The target is a DUF4259 domain-containing protein from Intrasporangiaceae.

Target sequence: MARVRTGPFENDDALDFLDQLEEAEPAERPVRVLRALRRVVGTEEYIDAPVMAEAVAAAAVVAASEDPEAVVGERYLPPWLDSDPLDVDEELEELASQALHRALRPDQNEWWELWEEAAATDDVTEVVSRYLEVFGD

Starting nanobody, numbered sequentially along the chain: QVQLVQSGGGLVQAGGSLRLSCAASVRIPSRMTVGWYRQAPGKQRELVADISSDGSANYADSGKGRFTISRDNAKNTVYLQMNRLKPEDTAVYYCHAYYGGSISIEAWGQGTQVTVSS

Predicted structure:
Amino acid sequence: MARVRTGPFENDDALDFLDQLEEAEPAERPVRVLRALRRVVGTEEYIDAPVMAEAVAAAAVVAASEDPEAVVGERYLPPWLDSDPLDVDEELEELASQALHRALRPDQNEWWELWEEAAATDDVTEVVSRYLEVFGD
Amino acid sequence: QVQLVQSGGGLVQAGGSLRLSCAASVRIPSRMTVGWYRQAPGKQRELVADISSDGSANYADSGKGRFTISRDNAKNTVYLQMNRLKPEDTAVYYCHAYYGGSISIEAWGQGTQVTVSS
């Protein structure tokens, strides 16, 4: 019996990123999130799967900080998000939206290739689209 | 979908050997860790052996020195060679594949009975 876990925090690269955020001072978290998002936004170069997985997790953290309902039921939701949500400004929100749009583009995107190999691109697109709705997309 | 197809179980006399096979039916990336778990009646499922994508093998104490796991990435197949079988090796053996790096995929085979008679 096969199972694919499509949640933004349901993989090792995402969990490592979340551990780094938890260990960081709360004031450093927006900078780390911004950095993860910038690694995938605006580039035409090939994006490795760990880089994209981290960016998708970062975007989900931004979405959860703006609308906690977006992450209700997500596995491995970091407990600090309830007490210390990010201070989300317009730039961070726009980058999170752009990163999620980039994640759904198949070209030069190893993360997308993994979902194709898993035959789960429709499922992951549905999850990502739900987060994009938080950003008005 | 990932499907794991198992073969190779059965009935064998104590001291004998069996080779279990686990083949992925579609699109198993060579990057998955593949292994074997077993479950005897009234016991919890336990790891027997696994092998990572780079060929590193890990063995539970119960089969160490008697069992060998190997991987043929070209055939997308993993093998468990079980030698010097004992009645206490009697169990249902399950193939398990897992990749949790940048996405998470997990698959279980249907199970195959191994019975070792004294």

All structures and outcomes described here are computed predictions, not measurements.

## Trial 1: positions 99 and 103

Y99→D + I103→F alters two binder CDR3 residues that rest against target L114, with I103 also meeting W115. The predicted effect is strongly unfavorable. No reliable binding mode emerges, perhaps because this hydrophobic patch tolerates a new charge or a bulky ring poorly.

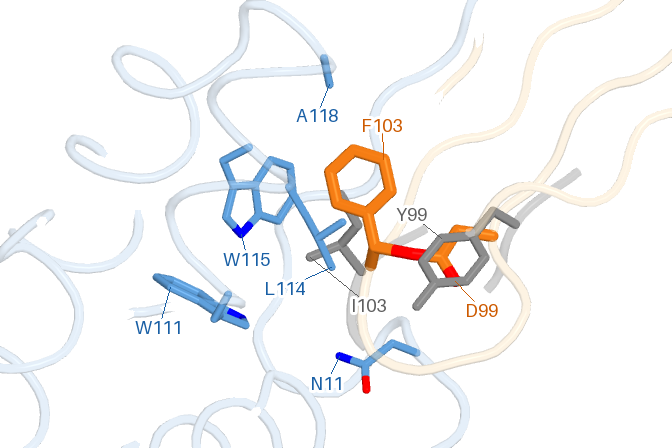
Y99→D + I103→F near target L114 and W115, with old side chains gray, new ones orange and target residues blue. These views use one predicted model apiece and draw its polar contacts as dashes; a bond that most other predictions lack is treated as absent in the text.

## Trial 2: positions 100 and 101

G100→S + G101→S replaces glycines whose backbones hydrogen-bond to the target's, G100 at D12 and G101 at D12 and D13. The modeled complex suggests essentially unchanged binding, so the glycines stay. The serines bond to these aspartates and binder R31 gains a salt bridge with target E117, but S100 loses its backbone pairing, possibly offsetting the gains.

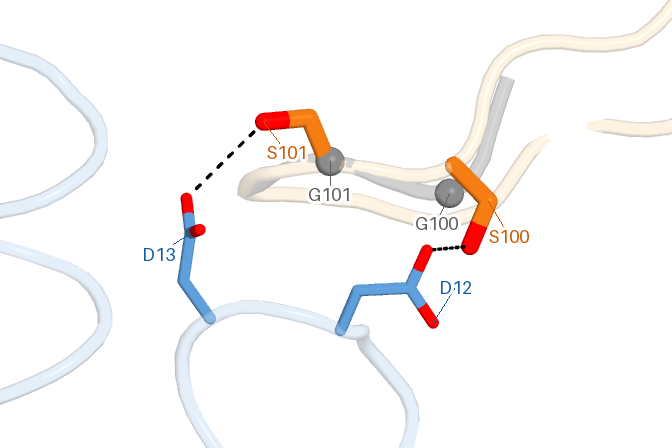
G100→S + G101→S beside target D12 and D13.

## Trial 3: positions 104 and 105

In S104→N + I105→V, the serine pairs backbones with target R5 and lies against it, while the isoleucine contacts target A118. The predicted binding verdict is an improvement, and both edits enter the working design. N104 keeps the R5 contacts and adds a hydrogen bond to the backbone of target E10, while V105 only grazes target R3 and A118. The amide's longer reach may explain the gain, though neither edit is tested alone.

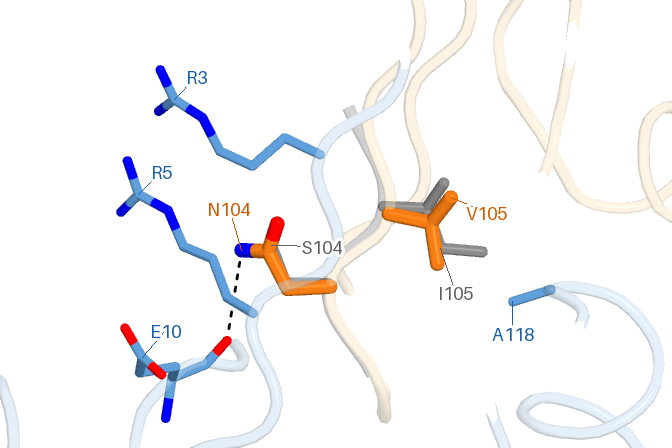
S104→N + I105→V among target R3, R5, E10 and A118.

## Trial 4: positions 31 and 103

R31→N + I103→W changes a CDR1 arginine that touches target L114 and forms a salt bridge with E110, along with the isoleucine on target L114 and W115. Under these edits, predicted affinity falls sharply. The binder finds no dependable placement. Tryptophan may be too large here, although the lost charge could also matter.

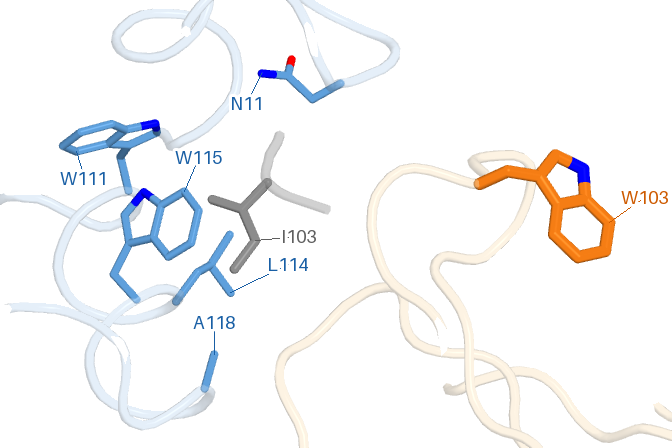
I103→W near target L114 and W115, with the variant laid onto the earlier design's pose.

## Trial 5: positions 102 and 104

S102→A + N104→Q edits a serine that hydrogen-bonds to target N11 and D13 and touches A49, plus the asparagine engaging target R5 and E10. There is reason to expect weaker binding. A102 keeps the A49 contact and bonds to N11 and D13 through its backbone, while Q104 holds only R5. The two lost side-chain hydrogen bonds, to D13 and E10, are the likely cost.

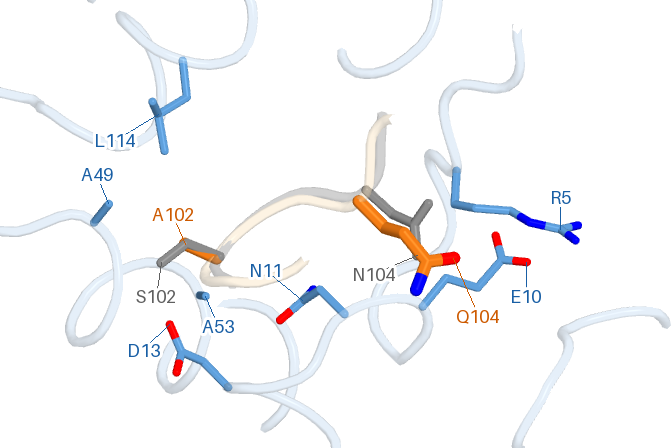
S102→A + N104→Q among target R5, E10, N11, D13 and A49.

## Trial 6: positions 100, 102 and 103

G100→S + S102→Q + I103→T changes the binder's contacts with target D12, with N11, D13 and A49, and with L114 and W115, respectively. With these edits, the modeled interaction is severely undermined, and its geometry becomes uncertain. Since S100 is tolerated in trial 2, suspicion falls on glutamine's bulk or threonine's smaller hydrophobic surface.

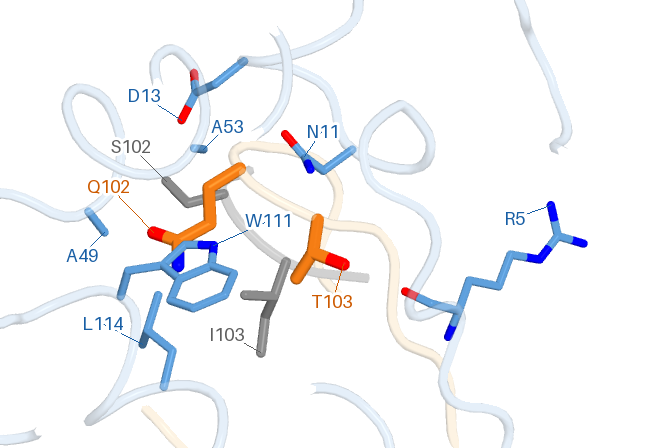
S102→Q + I103→T near target N11, D13 and L114, with the variant laid onto the earlier design's pose.

## Trial 7: positions 31 and 102

R31→L + S102→D replaces the arginine at target E110 and L114 and the serine bonded to target N11 and D13. The pair is predicted to be highly unfavorable. No convincing complex forms, plausibly because the new aspartate would face the like charge of D13.

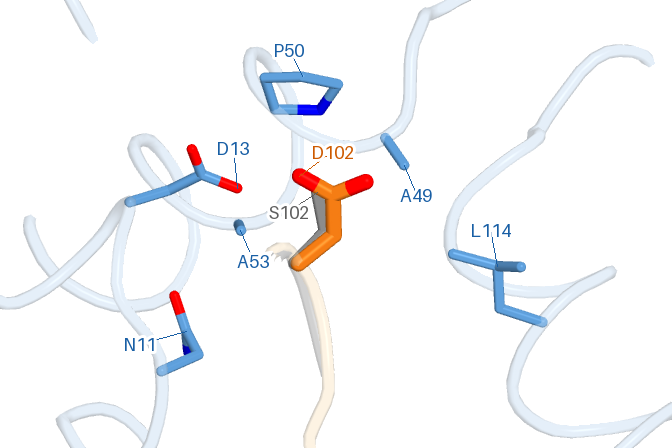
S102→D beside target N11, D13 and A49.

## Trial 8: positions 26 and 101

V26→H + G101→N alters a valine that brushes target E117 and the glycine paired with target D12 and D13. The modeled complex suggests binding much like that of the working design, which is retained. H26 only skims target E117 and A119, and N101 preserves the backbone bonds, so these side chains seem to add little.

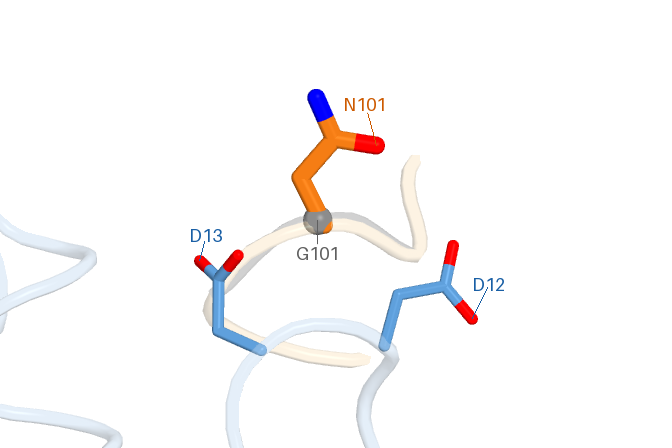
G101→N beside target D12 and D13.

## Trial 9: positions 102 and 104

S102→N + N104→V exchanges the side chains that hydrogen-bond to target D13 and E10. The predicted verdict is much worse binding, with no trustworthy arrangement of the chains. Asparagine may crowd the serine's site, and valine has no polar group to offer E10.

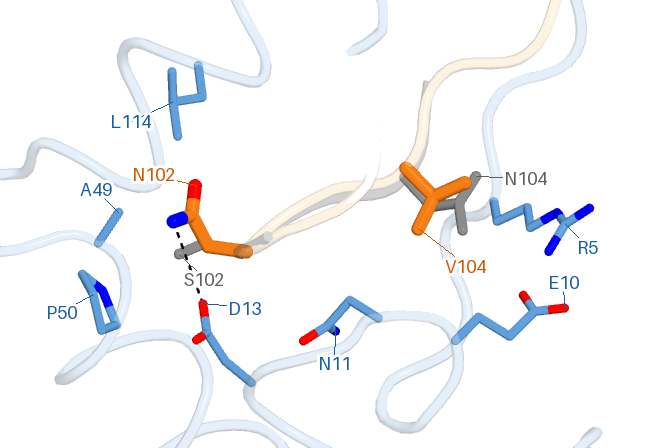
S102→N + N104→V among target R5, E10, N11 and D13.

## Trial 10: positions 102 and 106

S102→P + E106→D edits residues whose backbones bond to target N11 and R3, respectively. Under this pair, computed affinity drops steeply. The binder's placement is unresolved, perhaps because proline restricts the loop and lacks both serine's hydroxyl and its backbone NH.

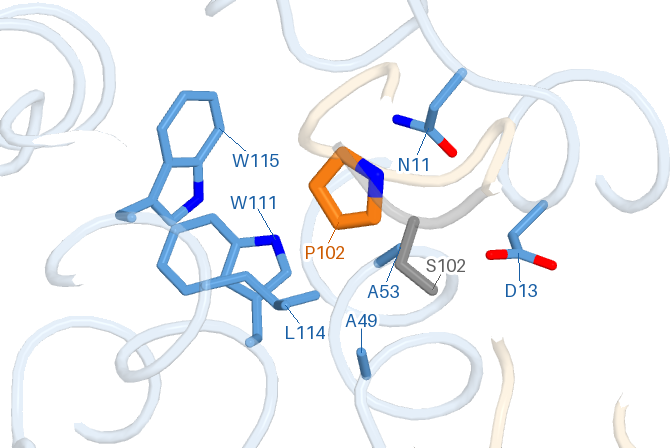
S102→P near target N11, D13 and A49.

## Trial 11: positions 102 and 107

S102→N + A107→G changes the serine at target N11, D13 and A49 and the alanine resting on target A2. Far weaker binding is expected. As with the earlier N102 variant, no stable fit is found, which again suggests crowding, although glycine also removes a methyl group and may loosen the backbone.

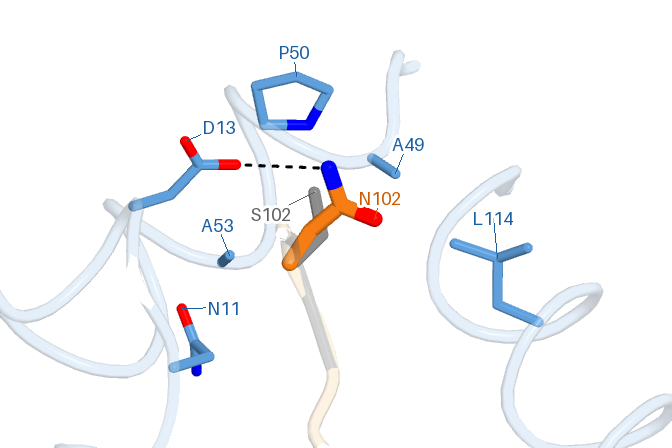
S102→N near target N11, D13 and A49.

## Trial 12: positions 29, 54 and 104

P29→F + D54→G + N104→S changes two residues with no consistent target contact in the working design, plus the asparagine at target R5 and E10. The predicted interaction is reinforced, and all three edits are kept. F29 and G54 make no lasting contact either, and S104 keeps R5 but loses the E10 bond. The contacts do not explain the gain.

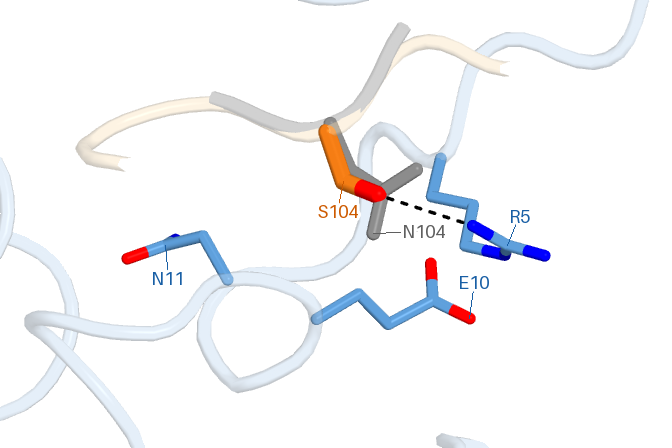
N104→S near target R5, E10 and N11.

## Trial 13: positions 31 and 104

R31→L + S104→N replaces the arginine, now touching target L114 and salt-bridged to E117, and the serine paired with target R5. The prediction is favorable, and both edits join the working design. L31 only brushes L114, N104 restores the bond to target E10, and binder Q1 gains a backbone bond with E117. These bonds may outweigh the lost salt bridge. Leucine's acceptance here also points to D102 as the likelier problem in trial 7.

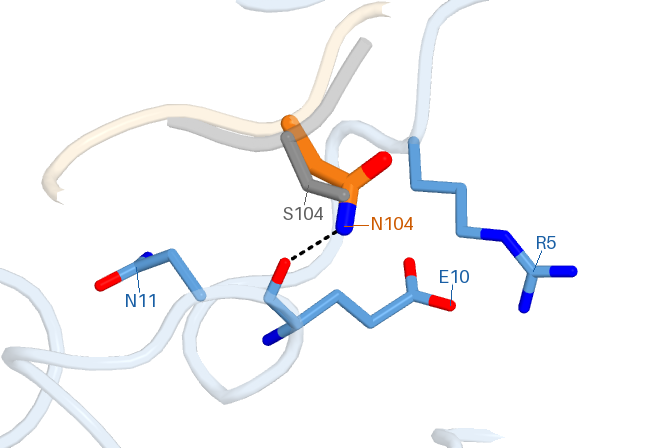
S104→N near target R5, E10 and N11.

## Trial 14: positions 26, 103 and 104

V26→F + I103→T + N104→R alters a faint contact with target E117, the packing against L114 and W115, and the bonds to R5 and E10. The model suggests far looser binding than for the working design and settles on no clear complex. Threonine may underfill the hydrophobic site, and arginine would bring positive charge beside R5.

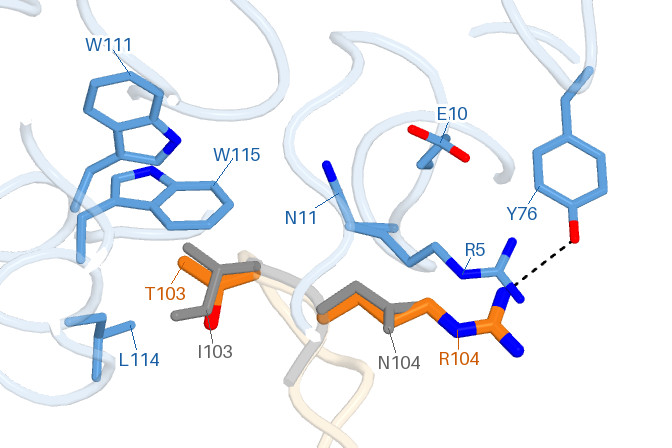
I103→T + N104→R among target R5, E10, L114 and W115.

## Trial 15: positions 102 and 103

S102→E + I103→A replaces the serine bonded to target N11 and D13 and the isoleucine on target L114 and W115. The computed verdict is greatly worsened binding, without a credible docked structure. Repulsion from D13 and lost hydrophobic packing could each be responsible.

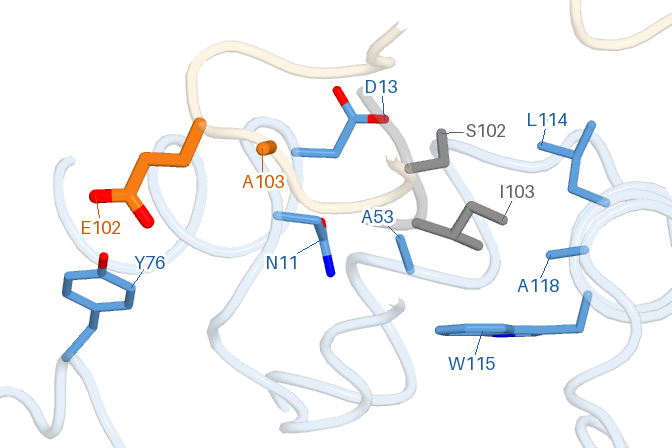
S102→E + I103→A near target D13, L114 and W115, with the variant laid onto the earlier design's pose.

## Trial 16: positions 27 and 31

R27→I + L31→R changes an arginine that holds target E117 by a salt bridge and a backbone hydrogen bond, and the leucine grazing target L114. Under these edits, predicted affinity declines steeply. I27 merely leans on E117, while R31 takes over the salt bridge and contacts L114. Binder Q1, N104 and V105 lose contacts with target E117, E10 and A118, respectively, suggesting that moving the charge disturbs the wider fit.

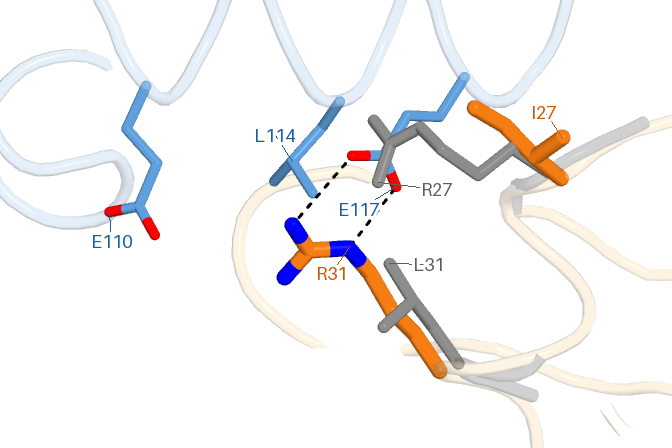
R27→I + L31→R near target E110, L114 and E117, with the old binder laid onto the new pose.

## Trial 17: positions 101 and 104

G101→V + N104→R edits the glycine paired with target D12 and D13 and the asparagine at target R5 and E10. There is reason to expect much weaker binding. The complex is again poorly defined with arginine near R5, though branched valine could also strain the loop.

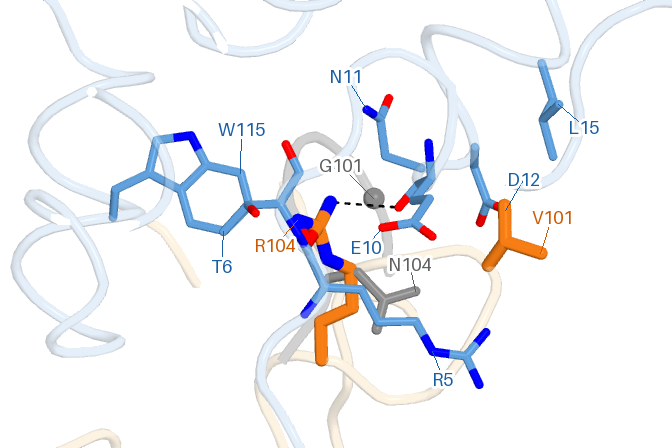
G101→V + N104→R among target R5, E10, N11 and D12.

## What the target wants

The best design comes from trial 13 and carries P29→F + R31→L + D54→G + S104→N + I105→V. It is predicted to bind far better than the starting nanobody, with a confidently modeled interface.

Final sequence: QVQLVQSGGGLVQAGGSLRLSCAASVRIFSLMTVGWYRQAPGKQRELVADISSGGSANYADSGKGRFTISRDNAKNTVYLQMNRLKPEDTAVYYCHAYYGGSINVEAWGQGTQVTVSS

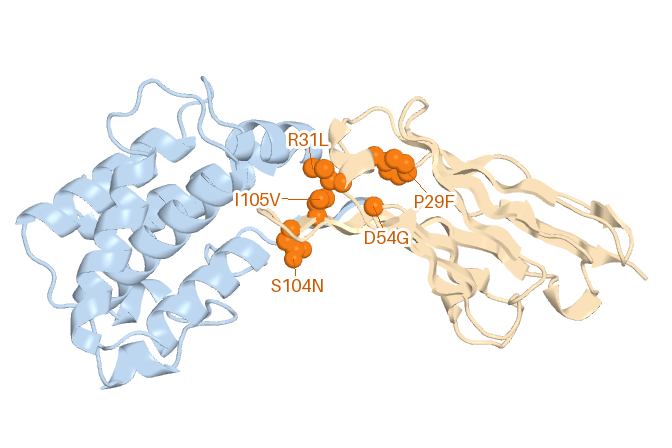
The whole final complex, with the target pale blue, the binder pale orange and side chains that differ from the start as orange spheres.

The predictions favor a binder that pairs backbones with the target: G100 and G101 with target D12 and D13, and N104, E106 and W108 with target R5, R3 and M1. Between these last three, the small nonpolar V105 meets target V4 and A118, and A107 meets A2. Glycine suffices at 100 and 101, where serines, or asparagine at 101, bring no evident gain.

The central side chains appear to need a close fit. Binder position 102 favors serine, small and able to hydrogen-bond to target D13, and 103 favors isoleucine against target L114 and W115. Every variant changing either fares worse, though always with other edits present. Position 104 suits a short polar residue: asparagine reaches target E10, and serine is also workable. Target E117 is held by binder Q1, R27 and I28, with I28 also touching L114, and the predictions favor arginine at 27 combined with leucine at 31.

The predictions argue against larger residues, acids or proline at 102, aromatic or smaller residues at 103, and arginine at 104.